The starting design is a nanobody modelled against a halobacterial output domain-containing protein from Natrialbaceae, possibly just one domain of it. Every structure and binding outcome here is predicted by computer, not measured.

Target: MAQTESVSVQVVRKVADCEGVDPAALQPPLQTVIDTDALDSLFRLGDETTHADGVVEFTYKGYPVTVDSTGRVDVAQPRASNDCTSGETTE

Starting nanobody: QVQLQESGGGLVQAGGSLRLSCAASGGISGINAMGWFRQAPGKEREFVAASLTRYPVTYYADSVRGRFTISRDNAKNTVYLEMNSLKPEDTAVYYCAASWGPLDSVGRADAYYFWGQGTQVTVSS

Backbone model:
Amino acid sequence: MAQTESVSVQVVRKVADCEGVDPAALQPPLQTVIDTDALDSLFRLGDETTHADGVVEFTYKGYPVTVDSTGRVDVAQPRASNDCTSGETTE
Amino acid sequence: QVQLQESGGGLVQAGGSLRLSCAASGGISGINAMGWFRQAPGKEREFVAASLTRYPVTYYADSVRGRFTISRDNAKNTVYLEMNSLKPEDTAVYYCAASWGPLDSVGRADAYYFWGQGTQVTVSS
Repeated sequence: MAQTESVSVQVVRKVADCEGVDPAALQPPLQTVIDTDALDSLFRLGDETTHADGVVEFTYKGYPVTVDSTGRVDVAQPRASNDCTSGETTE
Repeated sequence: QVQLQESGGGLVQAGGSLRLSCAASGGISGINAMGWFRQAPGKEREFVAASLTRYPVTYYADSVRGRFTISRDNAKNTVYLEMNSLKPEDTAVYYCAASWGPLDSVGRADAYYFWGQGTQVTVSS
């Protein structure tokens, strides 16, 4: 059971890893793109009165982000190149 | 008083495709999400997909992930559901719904205030 990290924090951390920057320095902040409290609440089990198996999809800083029904965050490359660690200026 | 009008349902063979449309009219200010639910005979109404109005964010049920695509035309206040690789299990009445709810309620039917009349989709094997 390794879920002490919220979905919104996972998104920021993974995108920062792709950018090669400190998560605290990532701009723009994720909350300007999506309601981060709502996102975290969607995948938190505080009250599970209705089960909705689903996936959330959005784009942050050009990275396609998917959050699956288990709360697992996947951040994809914004281009066909396989360069998550430094993906800039390849156009 | 938001009014939702579905169209595009019908009969299709398994593996086929359909496109549903849902046009919203009336006092649509403040709608945060528009989406689709479906209900098969004798089953509970289930979430299919939703698109947020303010952010380019989509939400899909696992059962339709990769097969269905929701999209939105804000100028027409219309949401579309492209249904591909249809299976007999997709047979249901499909309902358009609209909500003021936050993201964390987008998959819950009780968070949607406005509903269309439903359109029948039948997938034959």

Residues are numbered sequentially along each chain, not by an antibody scheme. The nanobody's CDR2 and adjoining framework run alongside a target strand, with T58, Y60 and D62 making backbone hydrogen bonds to target E57, V55 and D53, respectively. Binder Y55, V57 and Y59 pack against mostly nonpolar target residues, while L103 and D104 in CDR3 meet the helix bearing target A38, L39, S41 and L42. All mutations are in the binder, and each mutant is compared with the parent sequence, the best design so far.

What does Y55→R do in CDR2?

Result: It is predicted to weaken binding. The tyrosine lies against target V33 and I34, whereas the arginine mutant cannot be placed with confidence. A flat ring probably suits this nonpolar spot better than a flexible, charged chain.

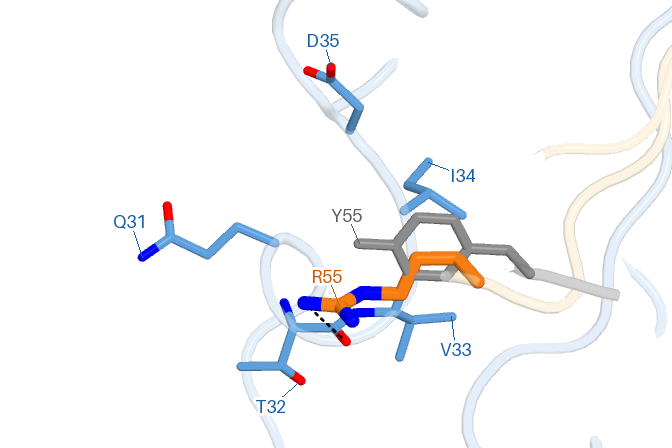
Y55→R near target T32, V33 and I34, with the old side chain gray, the new one orange and target residues blue. The close-ups each come from a single predicted structure, whose polar contacts are dashed; only those that persist from model to model count as bonds in the text.

How does V57→K, also in CDR2, fare?

Result: The mutant is a poorer predicted binder, with no reliable pose. Valine nestles against target I34 and F58, a hydrophobic setting that likely accommodates lysine's charge badly.

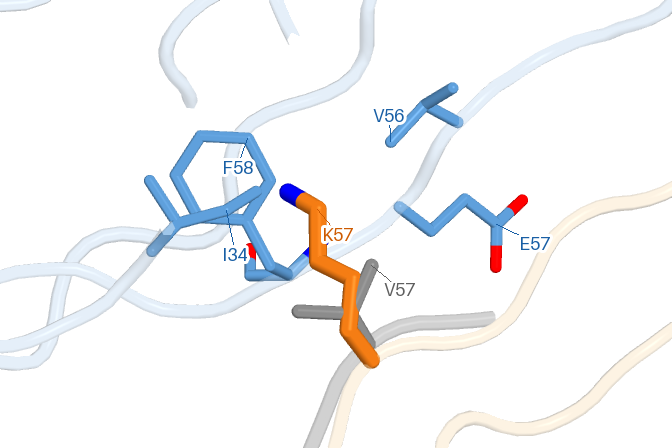
V57→K overlaid on the earlier pose, near target I34 and F58.

What follows from P56→E, between those two positions?

Result: Predicted binding strengthens greatly, and this becomes the parent sequence. Both residues only graze target E57, F58 and T59, but binder Y59 gains a hydrogen bond to the backbone of target G54, and L103 reaches target L42. Removing proline's rigid ring may let CDR2 settle better.

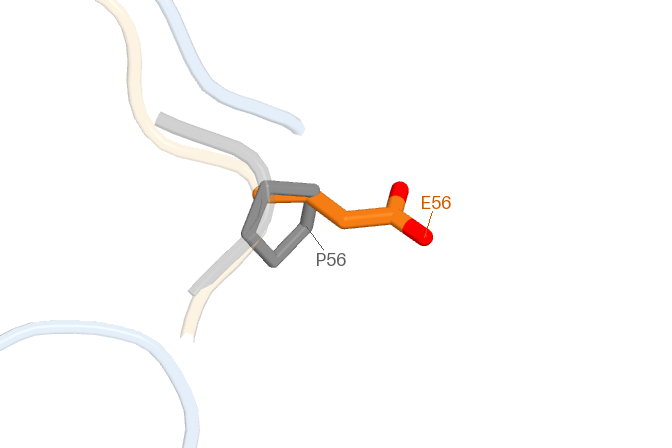
P56→E, with no target residue close enough to draw.

What about E56→N + Y59→R + D104→W?

Result: This is a far poorer predicted binder, and its placement is uncertain. In the parent sequence, Y59 packs against target L42 and G54 through V56 and hydrogen-bonds to the D53 and G54 backbone, while D104 bonds to target S41. Losing either could be costly, but the mutations cannot be judged separately.

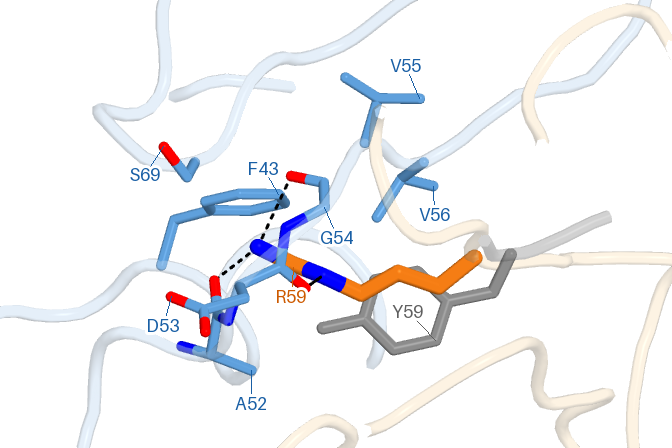
Y59→R among target D53, G54, V55 and V56.

How does Y55→R behave with E56 in place?

Result: It is predicted to weaken binding sharply. The ring's contact with target V33 is given up, and no dependable pose emerges, again suggesting that arginine is a poor substitute on its own.

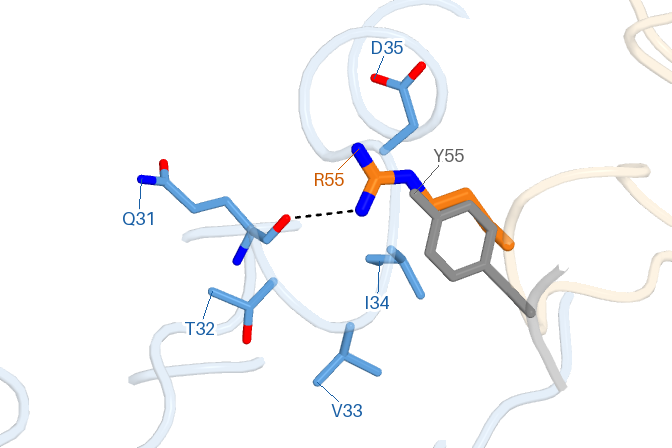
Y55→R beside target T32, V33 and I34.

What is the effect of T58→I + L103→A + D104→R?

Result: Predicted binding is much weaker, and the model finds no convincing arrangement. T58 pairs with the backbone of target E57, L103 covers target I34, A38, L39 and L42, and D104 bonds to S41 on the target helix. Shrinking the leucine and reversing the neighboring charge plausibly disrupt that helix contact, though any of the mutations could be responsible.

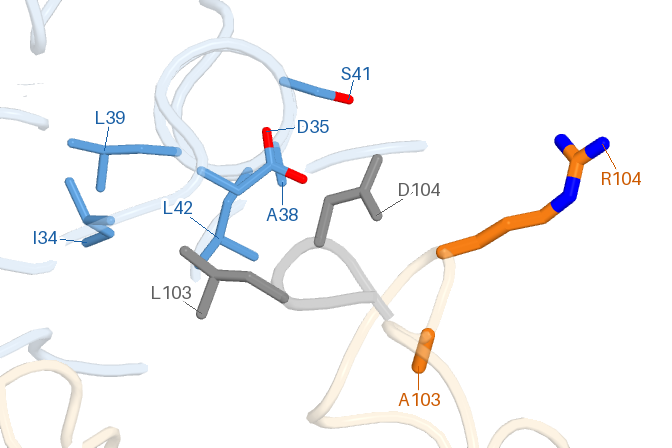
D104→R and L103→A overlaid on the earlier pose, near target I34, A38, S41 and L42.

What happens with Y59→F, which removes a hydroxyl from CDR2?

Result: The mutant is a much poorer predicted binder. Phenylalanine still touches target L42 and V56 but loses the packing on G54 and V55 and the hydrogen bonds to the D53 and G54 backbone. Binder Y60 and D62 pick up contacts with target V55 and G54, without making up the loss. The hydroxyl appears to anchor the ring.

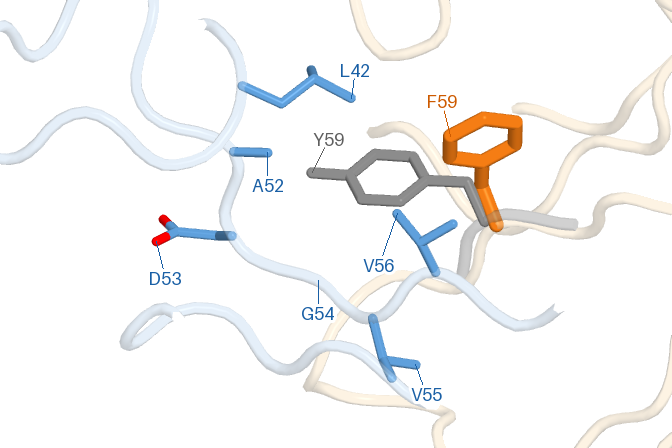
Y59→F near target L42, D53, G54 and V56.

How does V57→D + T58→S + D104→Q compare?

Result: The set is predicted to weaken binding severely, leaving no trustworthy pose. Aspartate brings charge to where valine meets target I34 and F58, serine alters a strand-pairing residue, and glutamine lengthens the partner of target S41. Their individual costs are unknown.

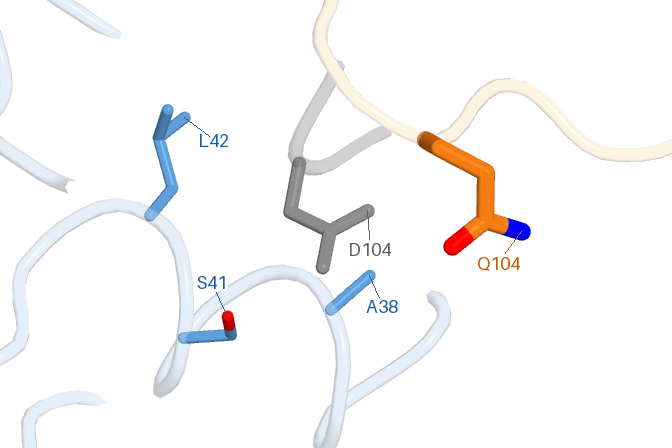
D104→Q overlaid on the earlier pose, beside target A38, S41 and L42.

What does D104→E do in CDR3?

Result: It yields a poorer predicted binder. Glutamate still rests on target A38, S41 and L42, but the hydrogen bond to S41 disappears and binder L103 loses touch with target L42. Since the charge is unchanged, aspartate's shorter reach seems to matter.

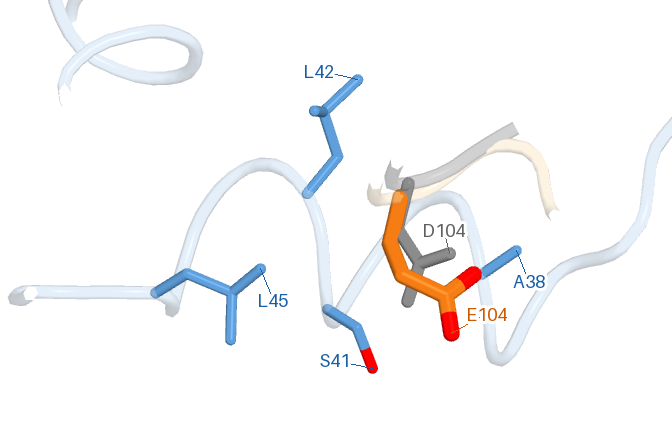
D104→E near target A38, S41 and L42.

What comes of L52→M in CDR2?

Result: This is a better predicted binder and is carried forward alongside E56. Neither side chain touches the target consistently, so the contacts do not explain the gain.

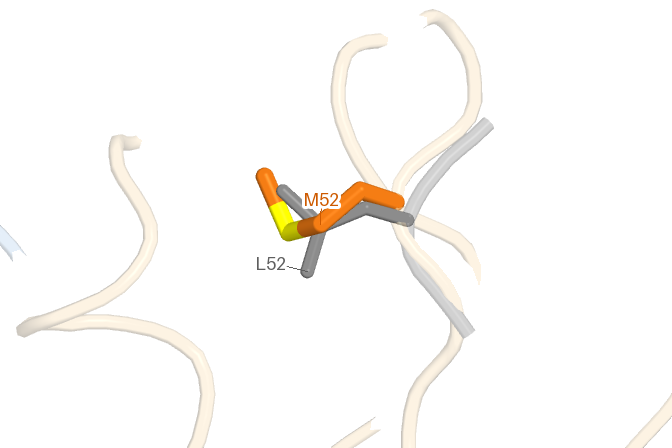
L52→M, with no target residue within drawing range.

How does T58→V + L103→V + G107→S fare?

Result: Predicted binding weakens greatly, with no confident placement. Valine removes the hydroxyl at 58, beside target E57, and shortens the side chain at 103, which covers target I34 and L39. G107 has no regular target contact, though serine could stiffen CDR3. No single cause is isolated.

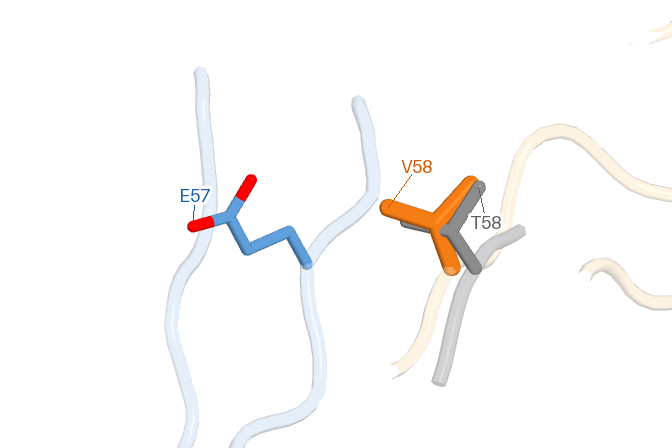
T58→V next to target E57.

What does Y55→R do with both M52 and E56 present?

Result: The mutant is a far poorer predicted binder. Arginine packs on target T32 and V33 and hydrogen-bonds to their backbone, but tyrosine's contact with target I34 is gone, as is the bond from binder D104 to target S41. The new polar contacts apparently do not repay those losses.

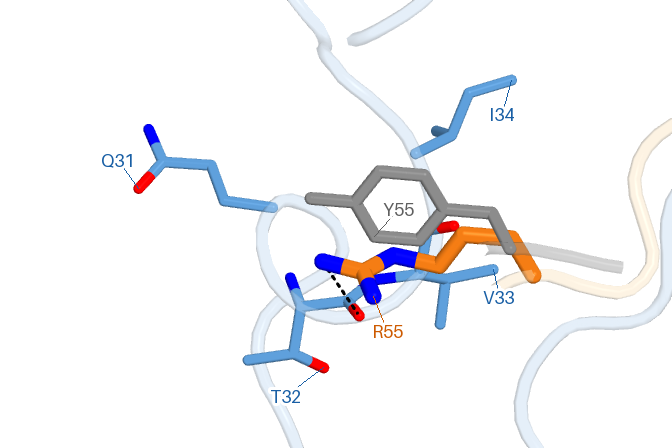
Y55→R near target Q31, T32, V33 and I34.

What about D104→L, against the target helix?

Result: It is predicted to weaken binding markedly, and the pose becomes unreliable. Leucine resembles aspartate in shape but cannot hydrogen-bond to target S41 through its side chain. As with glutamate, losing that bond is a likely cause.

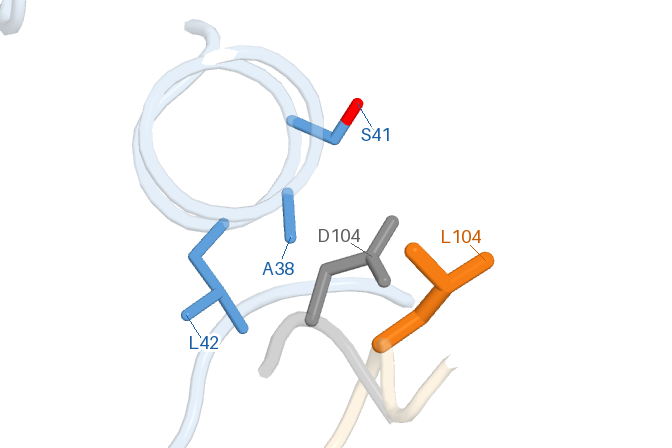
D104→L beside target A38, S41 and L42.

What is the outcome of Y55→R + T58→K + Y113→A?

Result: The combination is predicted to strengthen binding, and all three mutations enter the parent sequence. R55 touches only target V33, where tyrosine also reached T32 and I34. K58 keeps the backbone bond to target E57, and position 113 in CDR3 has no steady contact either way. Lysine might complement E57's negative charge, but no salt bridge is seen. Because Y55→R alone is unfavorable, the gain presumably depends on one or both companions.

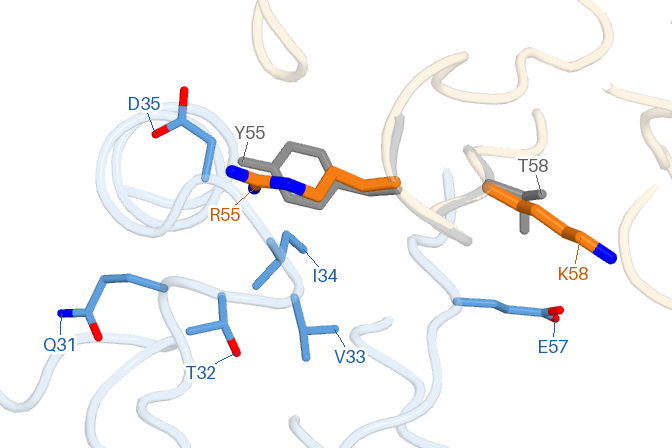
Y55→R and T58→K with target T32, V33, I34 and E57.

What follows from K58→M in CDR2?

Result: This is a much poorer predicted binder that cannot be positioned reliably. Methionine has a similar length and could make the same backbone bond to target E57, so lysine's charge or polarity probably helps in this background.

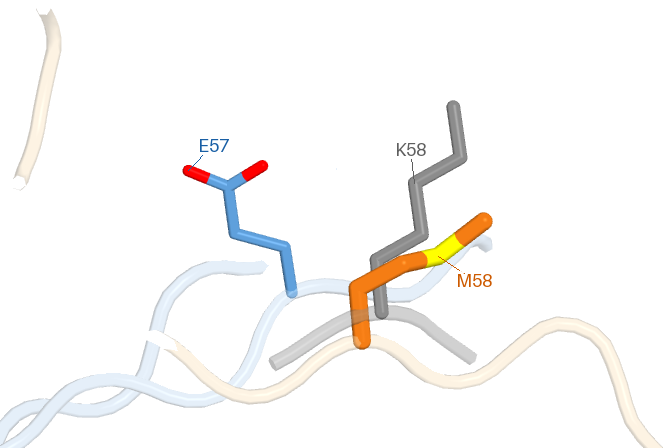
K58→M next to target E57.

How does L103→I in CDR3 compare?

Result: Predicted binding is far weaker. Leucine packs against target I34 and L39, whereas isoleucine holds no steady contact. The two are equal in size, so branching nearer the backbone seems to spoil the fit.

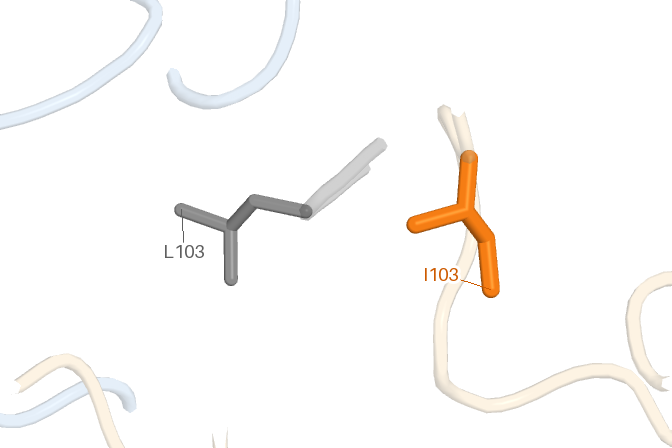
L103→I with the old binder overlaid on the new pose and no target residue near enough to draw.

What does V106→I do, further along CDR3?

Result: Predicted binding is essentially unchanged, so the parent sequence stays. Valine has no steady contact, while isoleucine brushes target L42, and binder L103 adds contacts with target A38 and L42. The extra packing brings no evident benefit.

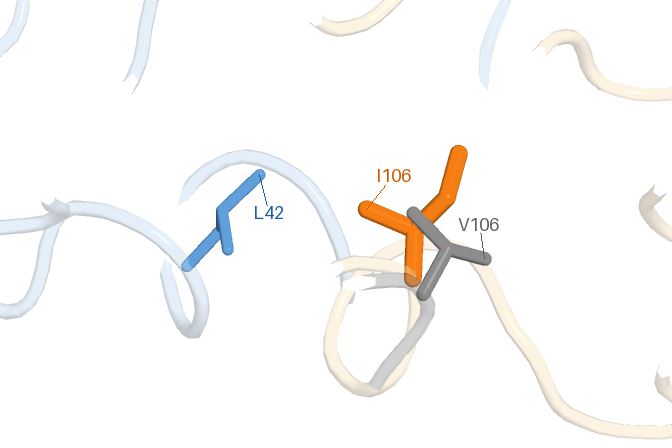
V106→I near target L42.

What is the effect of I31→L in CDR1?

Result: The mutant is about as good a predicted binder as the parent sequence, which is retained. Neither residue engages the target steadily, consistent with a neutral swap.

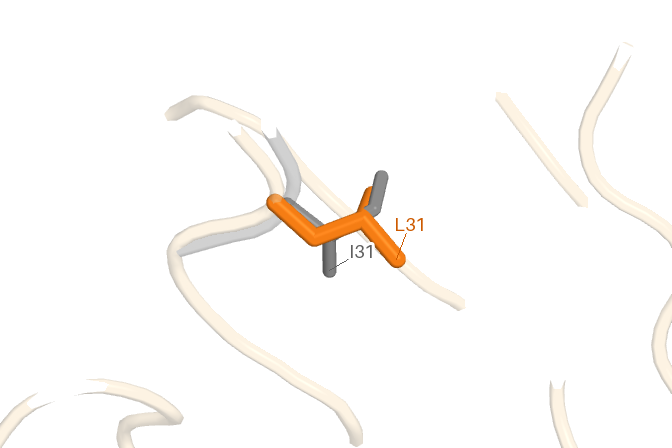
I31→L, with no target residue close enough to show.

The best design overall carries L52→M + Y55→R + P56→E + T58→K + Y113→A. It is a far better predicted binder than the start, with a confidently modelled interface.

Final nanobody: QVQLQESGGGLVQAGGSLRLSCAASGGISGINAMGWFRQAPGKEREFVAASMTRREVKYYADSVRGRFTISRDNAKNTVYLEMNSLKPEDTAVYYCAASWGPLDSVGRADAYAFWGQGTQVTVSS

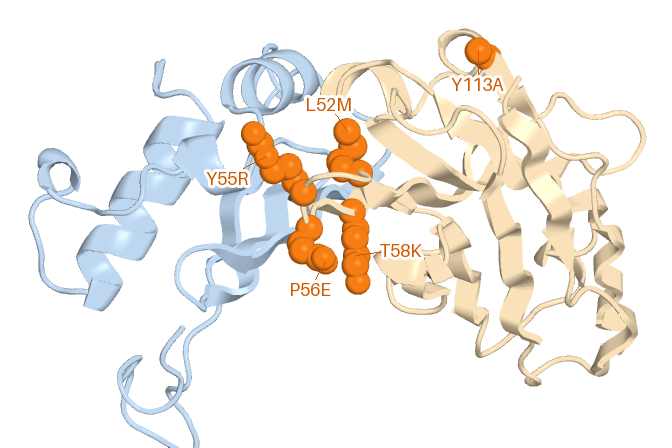
The final complex, with the target pale blue, the binder pale orange and side chains that differ from the start as orange spheres.

For this target, the predictions favor a binder that pairs with its strand while covering the neighboring helix. Binder positions 58, 60 and 62 supply backbone bonds to target E57, V55 and D53, supported by D62 bonding to target S69 and R65 packing on target V55. Position 59 wants tyrosine, for both its ring and its hydroxyl. Nonpolar valine at 57 and leucine at 103 suit the patch around target I34, and a short, polar aspartate at 104 suits target S41.

The predictions also favor glutamate over proline at 56 and methionine over leucine at 52, though neither makes much direct contact. Arginine at 55 is favored only in the company of K58 and A113, and otherwise tyrosine does better. They disfavor lysine at 57, methionine in place of K58, phenylalanine at 59, isoleucine at 103, and a longer or nonpolar side chain at 104.